# Designing a nanobody against a response regulator

The target is a response regulator from a Dadabacteria bacterium, possibly one domain of it: MRTSRKTICVVADDVFFSSKIENTAKDLDIGVIKVKNREELPDKIEGKTIDLVIIDLASRKIDAEKVFTKLKNSKKHGKVFCIGYLPHVERELADKFKEKGVDLVIPRSKFSREMSAIIKENLKQQ

The starting nanobody, numbered sequentially rather than by an antibody scheme: QVQLVESGGGLVQAEGSLRLSCLVSGDVPNLNNVGWYRQAPGKQREFVARIIGTDNTRYADSVRGRFTISKDNSKKTLYLQMGSLQPEDTAVYYCRLLDWDDYWGQGTQVTVSS

Backbone model:
């Protein structure tokens, strides 16, 4: 009998780092939905259970603030735990997103170093 | 600045209970991602329990059903209620505030005798 597979939503356009997230999730038997902009977010997550959201807060192509705001206003997904990552030199931007309500805002280097543990420890449990 | 201080450890017999506390001092507006870790002699530090956001809790399989994590934001205090303790639970227990600036406590020893 198969148990329900956990699913994470990754909002990122950087292929190298997002591929590391996808590979780590694959090794953990976690499904990944990749979102590259605010406009495709509703279509890709509609009707799905999302157990964790991961956002590149310093993306040059994705307006992370607008994506996060849209996610938080969703009735179904507004309470899903959200991890934001960005370069550690961007402390002021990190503080801004913490004030907006991103649940965990961490340096990209820390997330890269501890990725498997951070994903597992912050996944929603049944 | 920000400091985490554990207390409540000690020696307890198997099947006994202990309650650990972690006082967070310094300029911290809330306890959004806090947890307990432990390290037994000769082993790597391992995850025990975490509170995520307001009340979303997460436990390692080895302690699930026996341990309960809680917090009191007004007192800036994180708790771990440990029940049905076994010798395998013997370790130094650490509290952690996982954020941009990762903070760890100094640890409190829990020893479970048979």
């Amino acid at each position: 009998m198969r148990t329900s597979r956990k699913t994470i939503c990754v909002v990122a356009d950087d292929v190298f780092f997002s591929s590391k997230i996808e590979n780590t999730a694959k090794d953990l038997d976690i499904g990944v939905i990749k979102v590259k902009n605010r406009e495709e977010l509703p279509d890709k997550i509609e009707g799905k259970t999302i157990d964790l959201v991961i956002i590149d807060l310093a993306s040059r192509k994705i307006d992370a603030e607008k994506v996060f705001t849209k996610l938080k206003n969703s009735k179904k997904h507004g309470k899903v735990f959200c991890i934001g990552y960005l370069p550690h030199v961007e402390r002021e931007l990190a503080d801004k997103f913490k004030e907006k309500g991103v649940d965990l805002v961490i340096p990209r280097s820390k997330f890269s170093r501890e990725m498997s543990a951070i994903i597992k420890e912050n996944l929603k449990q049944q | 600045q920000v400091q985490l201080v554990e207390s409540g450890g000690g020696l307890v017999q198997a099947e006994g209970s202990l309650r650990l506390s972690c006082l967070v001092s310094g300029d911290v507006p809330n306890l959004n991602n806090v947890g307990w870790y432990r390290q037994a002699p000769g082993k790597q530090r391992e995850f025990v329990a975490r509170i995520i956001g307001t009340d979303n809790t997460r436990y390692a399989d080895s302690v699930r059903g026996r341990f309960t994590i809680s917090k009191d934001n007004s007192k800036k205090t994180l708790y771990l209620q440990m029940g049905s303790l076994q010798p395998e639970d013997t370790a130094v227990y650490y509290c952690r505030l996982l954020d941009w600036d990762d903070y760890w406590g100094q640890g409190t020893q829990v020893t479970v005798s048979s």

Every structure and binding effect described here is a computational prediction, not a measurement.

## Round 1

The starting design is our template, and the mutation is W to L at position 100, in CDR3. The template has no reliable pose, so the tryptophan's partners are unknown. Carrying leucine, the binder is predicted to attach less firmly. Its placement stays uncertain, and the template is kept.

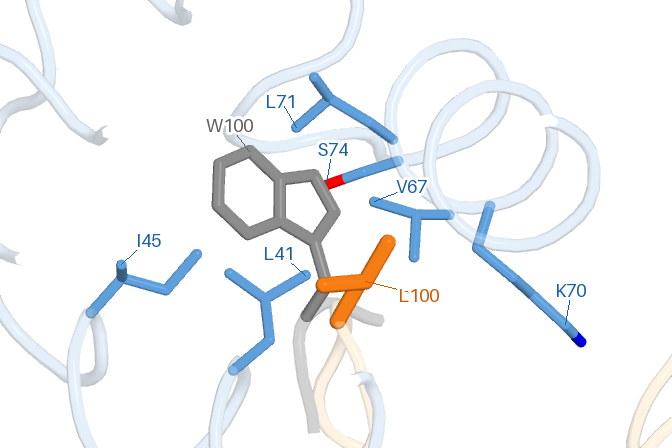
W to L at position 100 near target L41, I45 and V67, with the old binder overlaid on the new pose (old side chain gray, new orange, target blue). Here and below, any dashes link polar atoms that lie close in one sampled model; the text goes by what most predictions agree on, which may be fewer bonds.

## Round 2

Three mutations come together: I to L at position 52 in CDR2, and R to Q at 96 and D to N at 102 in CDR3. None of the old residues has known contacts. The modeled complex is destabilized. One mutation reshapes a hydrophobic side chain and two remove charges, but their effects cannot be separated.

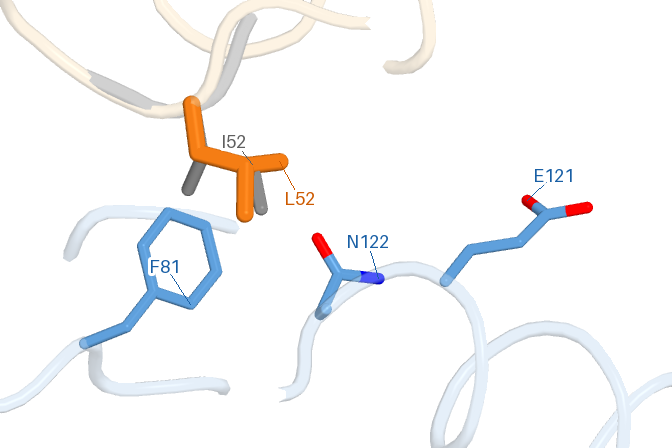
I to L at position 52, with target F81, E121 and N122.

## Round 3

W to G at position 100 removes the side chain, whose partners remain unknown, and frees the CDR3 backbone. Judged against the template, it confers diminished predicted binding. No dependable pose emerges to explain why.

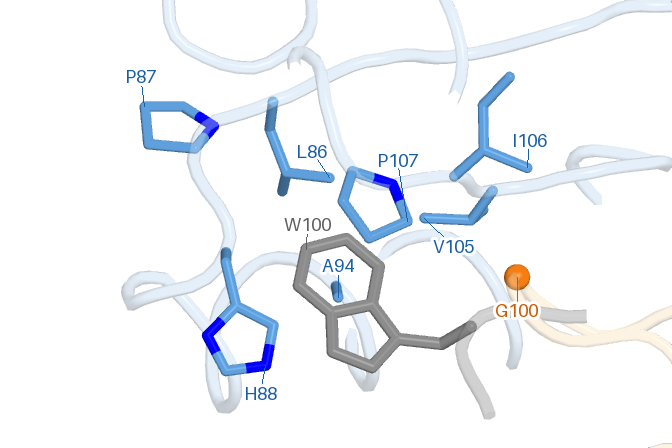
W to G at position 100, with target residues including H88, A94 and P107.

## Round 4

W to D at position 100 exchanges the same aromatic group for a small acid. This binder should bind less avidly than the template, by prediction. Its pose is also unresolved, so the tryptophan stays.

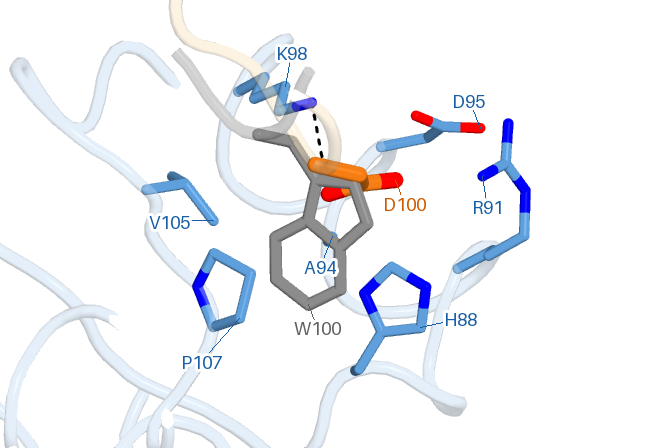
W to D at position 100, with target residues including R91, D95 and K98.

## Round 5

R to S at position 58 replaces a long, positive CDR2 side chain of unknown role with a short, polar one. If it is introduced, binding is expected to weaken. There are no trustworthy contacts to interpret.

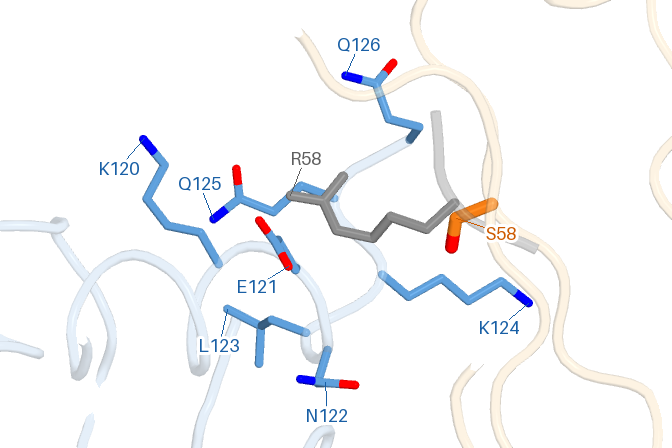
R to S at position 58, beside target K120 through Q126.

## Round 6

L to K at position 98 puts a charge on a hydrophobic CDR3 site with no established partners. The variant is predicted to associate less readily than the template. Burying lysine is generally costly, but the pose is too uncertain to show that happening here.

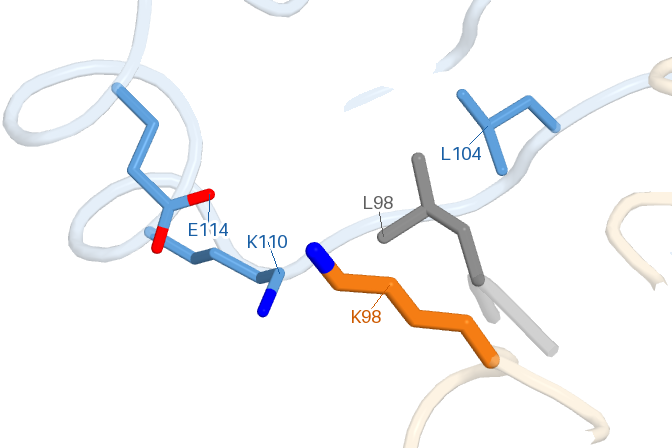
L to K at position 98, with target L104, K110 and E114.

## Round 7

This round combines R to K at position 50 and R to E at 58, in CDR2, with D to P at 99, in CDR3. The old contacts are again unknown. Carrying all three, the binder is predicted to hold the target less firmly. With no settled pose, we cannot single out the charge reversal, the rigid proline or the lysine.

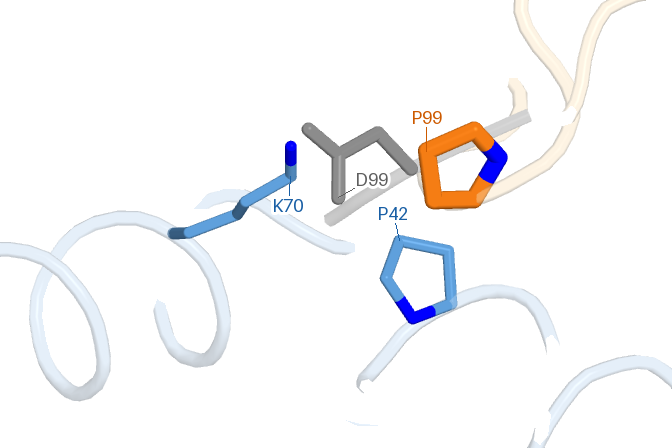
D to P at position 99 near target P42 and K70, with the old binder overlaid on the new pose.

## Round 8

Next come I to Y at position 52, R to K at 96 and D to P at 102, all at sites without known partners. When they are modeled, the complex is destabilized. The variant finds no convincing placement, and the starting design remains the template.

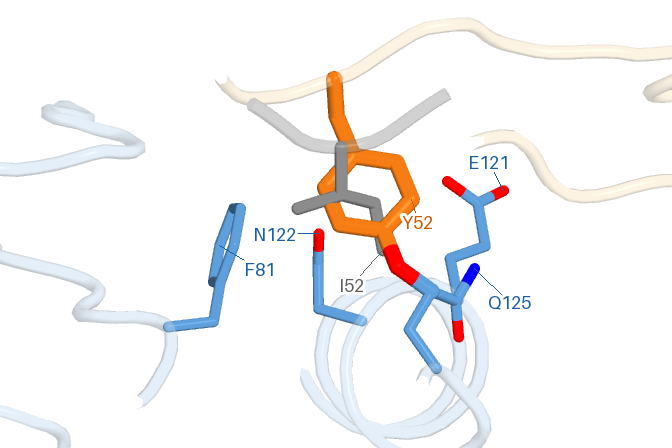
I to Y at position 52, with target F81, E121, N122 and Q125.

## Round 9

P to K at position 29 replaces a CDR1 proline that has no assignable contacts. Judged against the template, it confers improved predicted binding, and this variant becomes the template.

The binder now has an interpretable pose, yet its K29 makes no lasting contact with the target. Contacts do not explain the gain, though removing proline may let the loop take a more suitable shape.

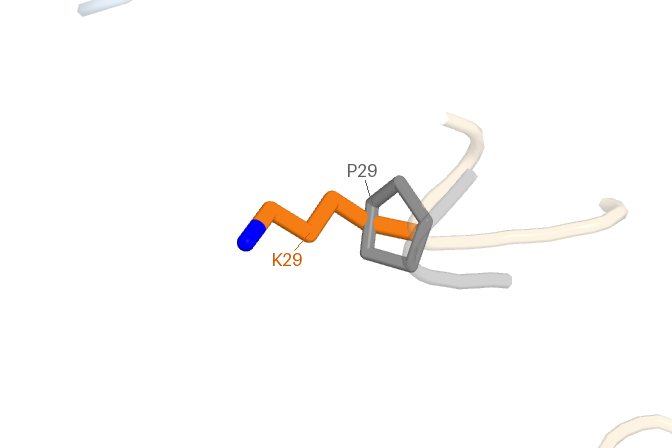
P to K at position 29, with no target residue close enough to draw.

## Round 10

The mutations are N to D at position 32 in CDR1, R to K at 58 and D to S at 102. In the template, N32 grazes target F81 and D103. Binder R58 hydrogen-bonds to the target's K120 backbone and lies against E121 and Q125. Binder D102 forms a salt bridge with target K110, close to the like-charged E114.

The variant is expected to bind far less avidly, and the template stands. The defined pose is lost. Placing an acid near target D103 or giving up the salt bridge could contribute, but no mutation is tested alone.

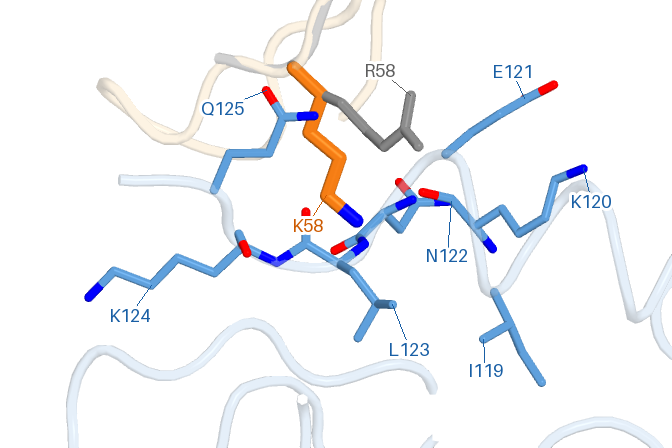
R to K at position 58 beside target I119 through Q125, with the variant overlaid on the earlier pose.

## Round 11

Consider N to D at position 33, in CDR1. The asparagine rests on target F81 and hydrogen-bonds to N122. If aspartate is introduced, predicted binding weakens, so the asparagine stays.

The pose becomes unreliable. Aspartate cannot donate a side-chain hydrogen bond, and its charge probably sits poorly beside a phenyl ring.

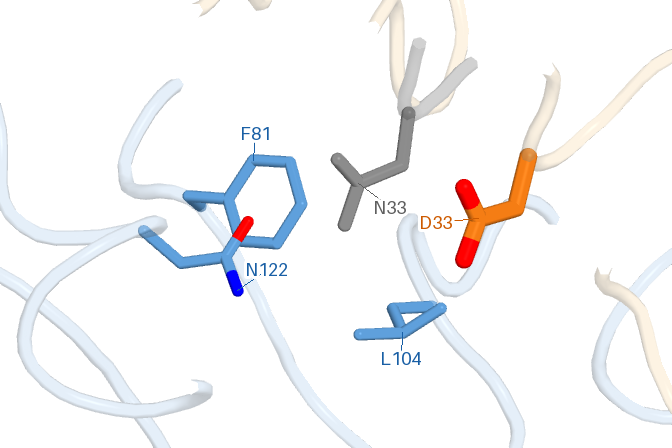
N to D at position 33, with target F81, L104 and N122.

## Round 12

N to Y at position 33 replaces that same contact with target F81 and N122. The variant is predicted to associate more readily, and it becomes the template.

Binder Y33 lies against target L104 and N122 and hydrogen-bonds to E121 and N122. Tyrosine probably suits this mixed surface because it covers hydrophobic area while remaining an uncharged donor. CDR2 adjusts too: binder R50 and R58 gain hydrogen bonds along target E121 to Q125, while R50, I52 and N56 lose some packing.

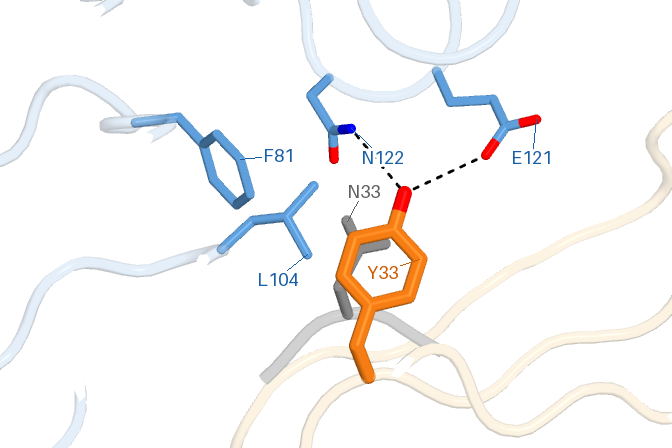
N to Y at position 33, with target F81, L104, E121 and N122.

## Round 13

We return to W to L at position 100. The tryptophan now covers target L86, P87, H88, R91, A94 and V105 through P107, and hydrogen-bonds to the H88 backbone. Carrying leucine, the binder is predicted to attach less firmly, and the template is unchanged.

Leucine reaches only target R91, A94 and P107, although binder L98 gains contact with target I106. In this template, the lost coverage and hydrogen bond apparently outweigh that gain.

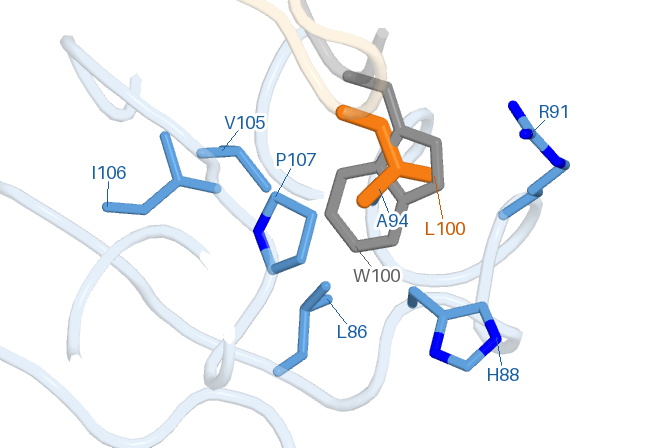
W to L at position 100, with target residues including H88, R91, A94 and P107.

## Round 14

D to G at position 99 removes an aspartate that forms a salt bridge with target K98. The modeled complex is essentially unaffected, and we keep the template.

Glycine only brushes target L104 through P107. Binder W100 trades its hydrogen bond to H88 for a backbone-to-backbone one with target V105. Either this compensates, or the salt bridge contributes little.

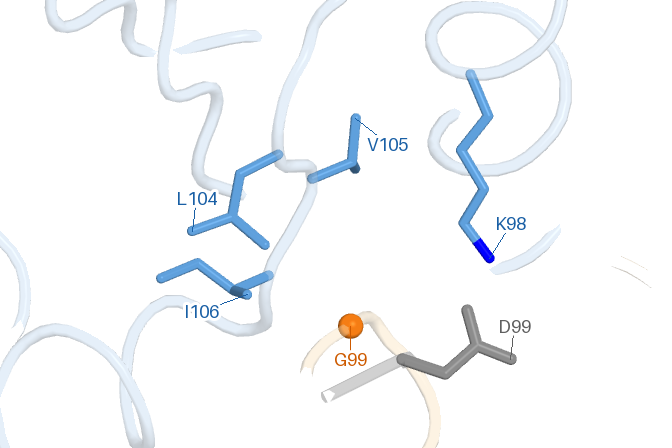
D to G at position 99, with target K98, L104, V105 and I106.

## Round 15

N to M at position 56 changes a CDR2 residue in glancing contact with target F81. Judged against the template, it confers diminished predicted binding and is dropped.

Methionine settles against target K124, and binder R50 gains a salt bridge with target E121. However, the hydrogen bonds from binder R58 to target Q125 and from binder W100 to target H88 disappear. The longer side chain may shift the whole fit.

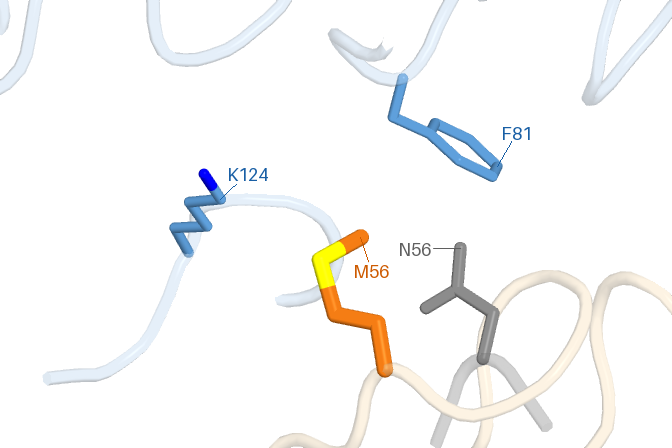
N to M at position 56, with target F81 and K124.

## Round 16

W to R at position 100 replaces the ring that spans the target patch around H88, A94 and P107. By prediction, this binder should bind far less avidly, so the template stays.

No reliable pose survives. A positive charge is probably unwelcome on a largely hydrophobic patch bordered by target R91 and K98.

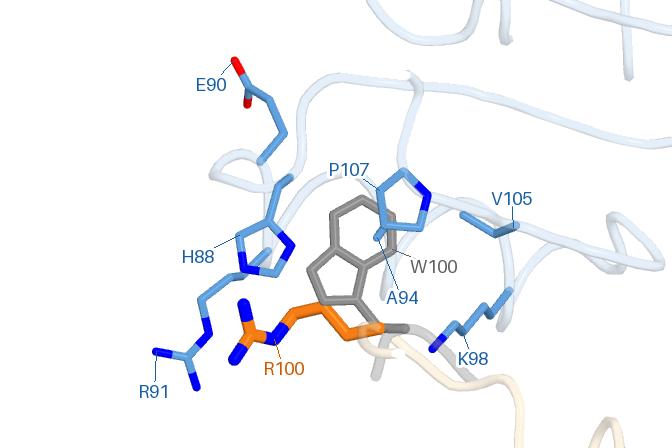
W to R at position 100, with target residues including H88, R91 and K98.

## Round 17

Three side chains shrink: I to A at position 52, R to A at 58 and D to G at 99. Binder I52 touches target F81, and D99 pairs with target K98. Binder R58 lies against target E121 and Q125, hydrogen-bonding to Q125 and the backbone of K120, E121 and L123.

With these mutations, binding is expected to improve greatly, and all three enter the template.

Binder A52 still touches target F81, while A58 and G99 make only faint contact. Binder Y33 gains packing against target F81, and L98 against I106, while W100 loses its hydrogen bond. Less bulk may let the hydrophobic surfaces seat better. The glycine alone was neutral in round 14, so the gain seems to need at least one alanine, but we cannot say which.

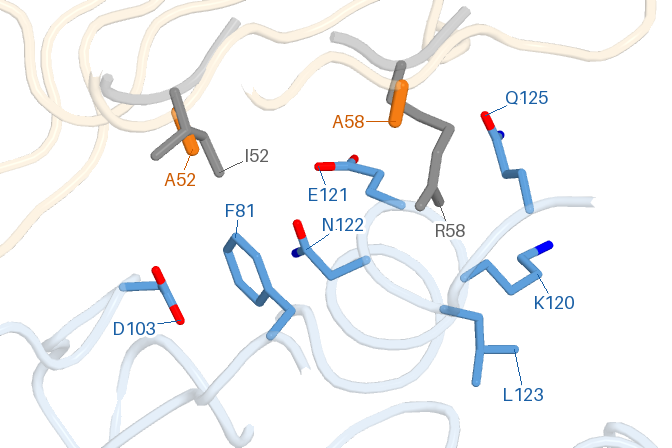
R to A at position 58 and I to A at 52, with target residues including F81, E121 and Q125.

## Round 18

The mutation is again W to L at position 100. The tryptophan covers the same target patch as in round 13, now without a hydrogen bond to H88. The variant is predicted to associate more readily and becomes the template.

Leucine contacts target H88, R91, A94 and P107, while binder Y33 loses its hydrogen bond to target E121. These contacts do not readily explain the gain. Perhaps the neighboring glycine lets leucine fit better, and the tryptophan has less to give up. A mutation's effect can reverse when its surroundings change.

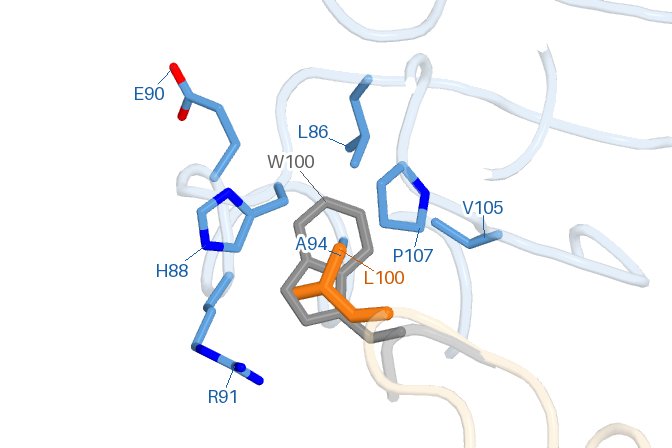
W to L at position 100, with target L86, H88, E90, R91, A94, V105 and P107.

## The resulting design

The best design overall comes from round 18: QVQLVESGGGLVQAEGSLRLSCLVSGDVKNLNYVGWYRQAPGKQREFVARIAGTDNTAYADSVRGRFTISKDNSKKTLYLQMGSLQPEDTAVYYCRLLGLDDYWGQGTQVTVSS

It carries K29, Y33, A52, A58, G99 and L100. Its modeled interface is well defined, and its predicted binding is far better than the starting design's.

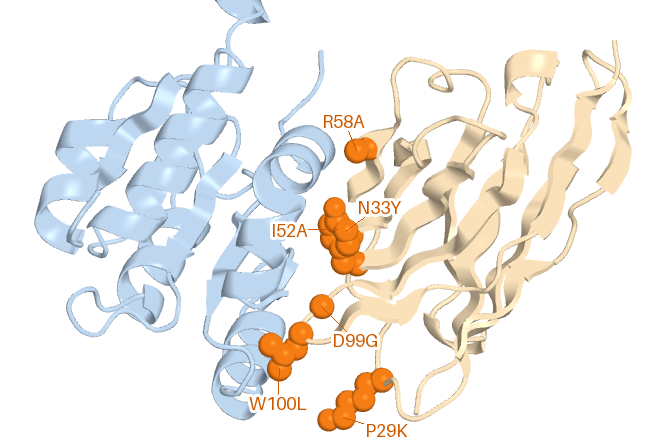
The whole final complex, with the target pale blue, the binder pale orange and the mutated side chains as orange spheres.

## What this target wants

The predictions favor hydrophobic cover in two places. Around target F81 and L104, binder Y33 supplies an aromatic ring and a hydrogen bond to target N122, supported by binder R50, A52, N56 and L98. On target H88, R91, A94 and P107, position 100 needs a hydrophobic side chain: tryptophan in the earlier templates, leucine once positions 52, 58 and 99 are all small.

Polar contacts complete the modeled interface, though none is tested alone. Binder R96, D101 and D102 form salt bridges with target E114, R91 and K110, respectively. In the framework, binder Y37 and F47 meet target E121, and R64 hydrogen-bonds to target Q125.

The predictions also favor lysine over proline at position 29. They argue against aspartate at 33, methionine at 56, lysine at 98, and glycine or a charge at 100, although several of these were tried only before the binder had a defined pose.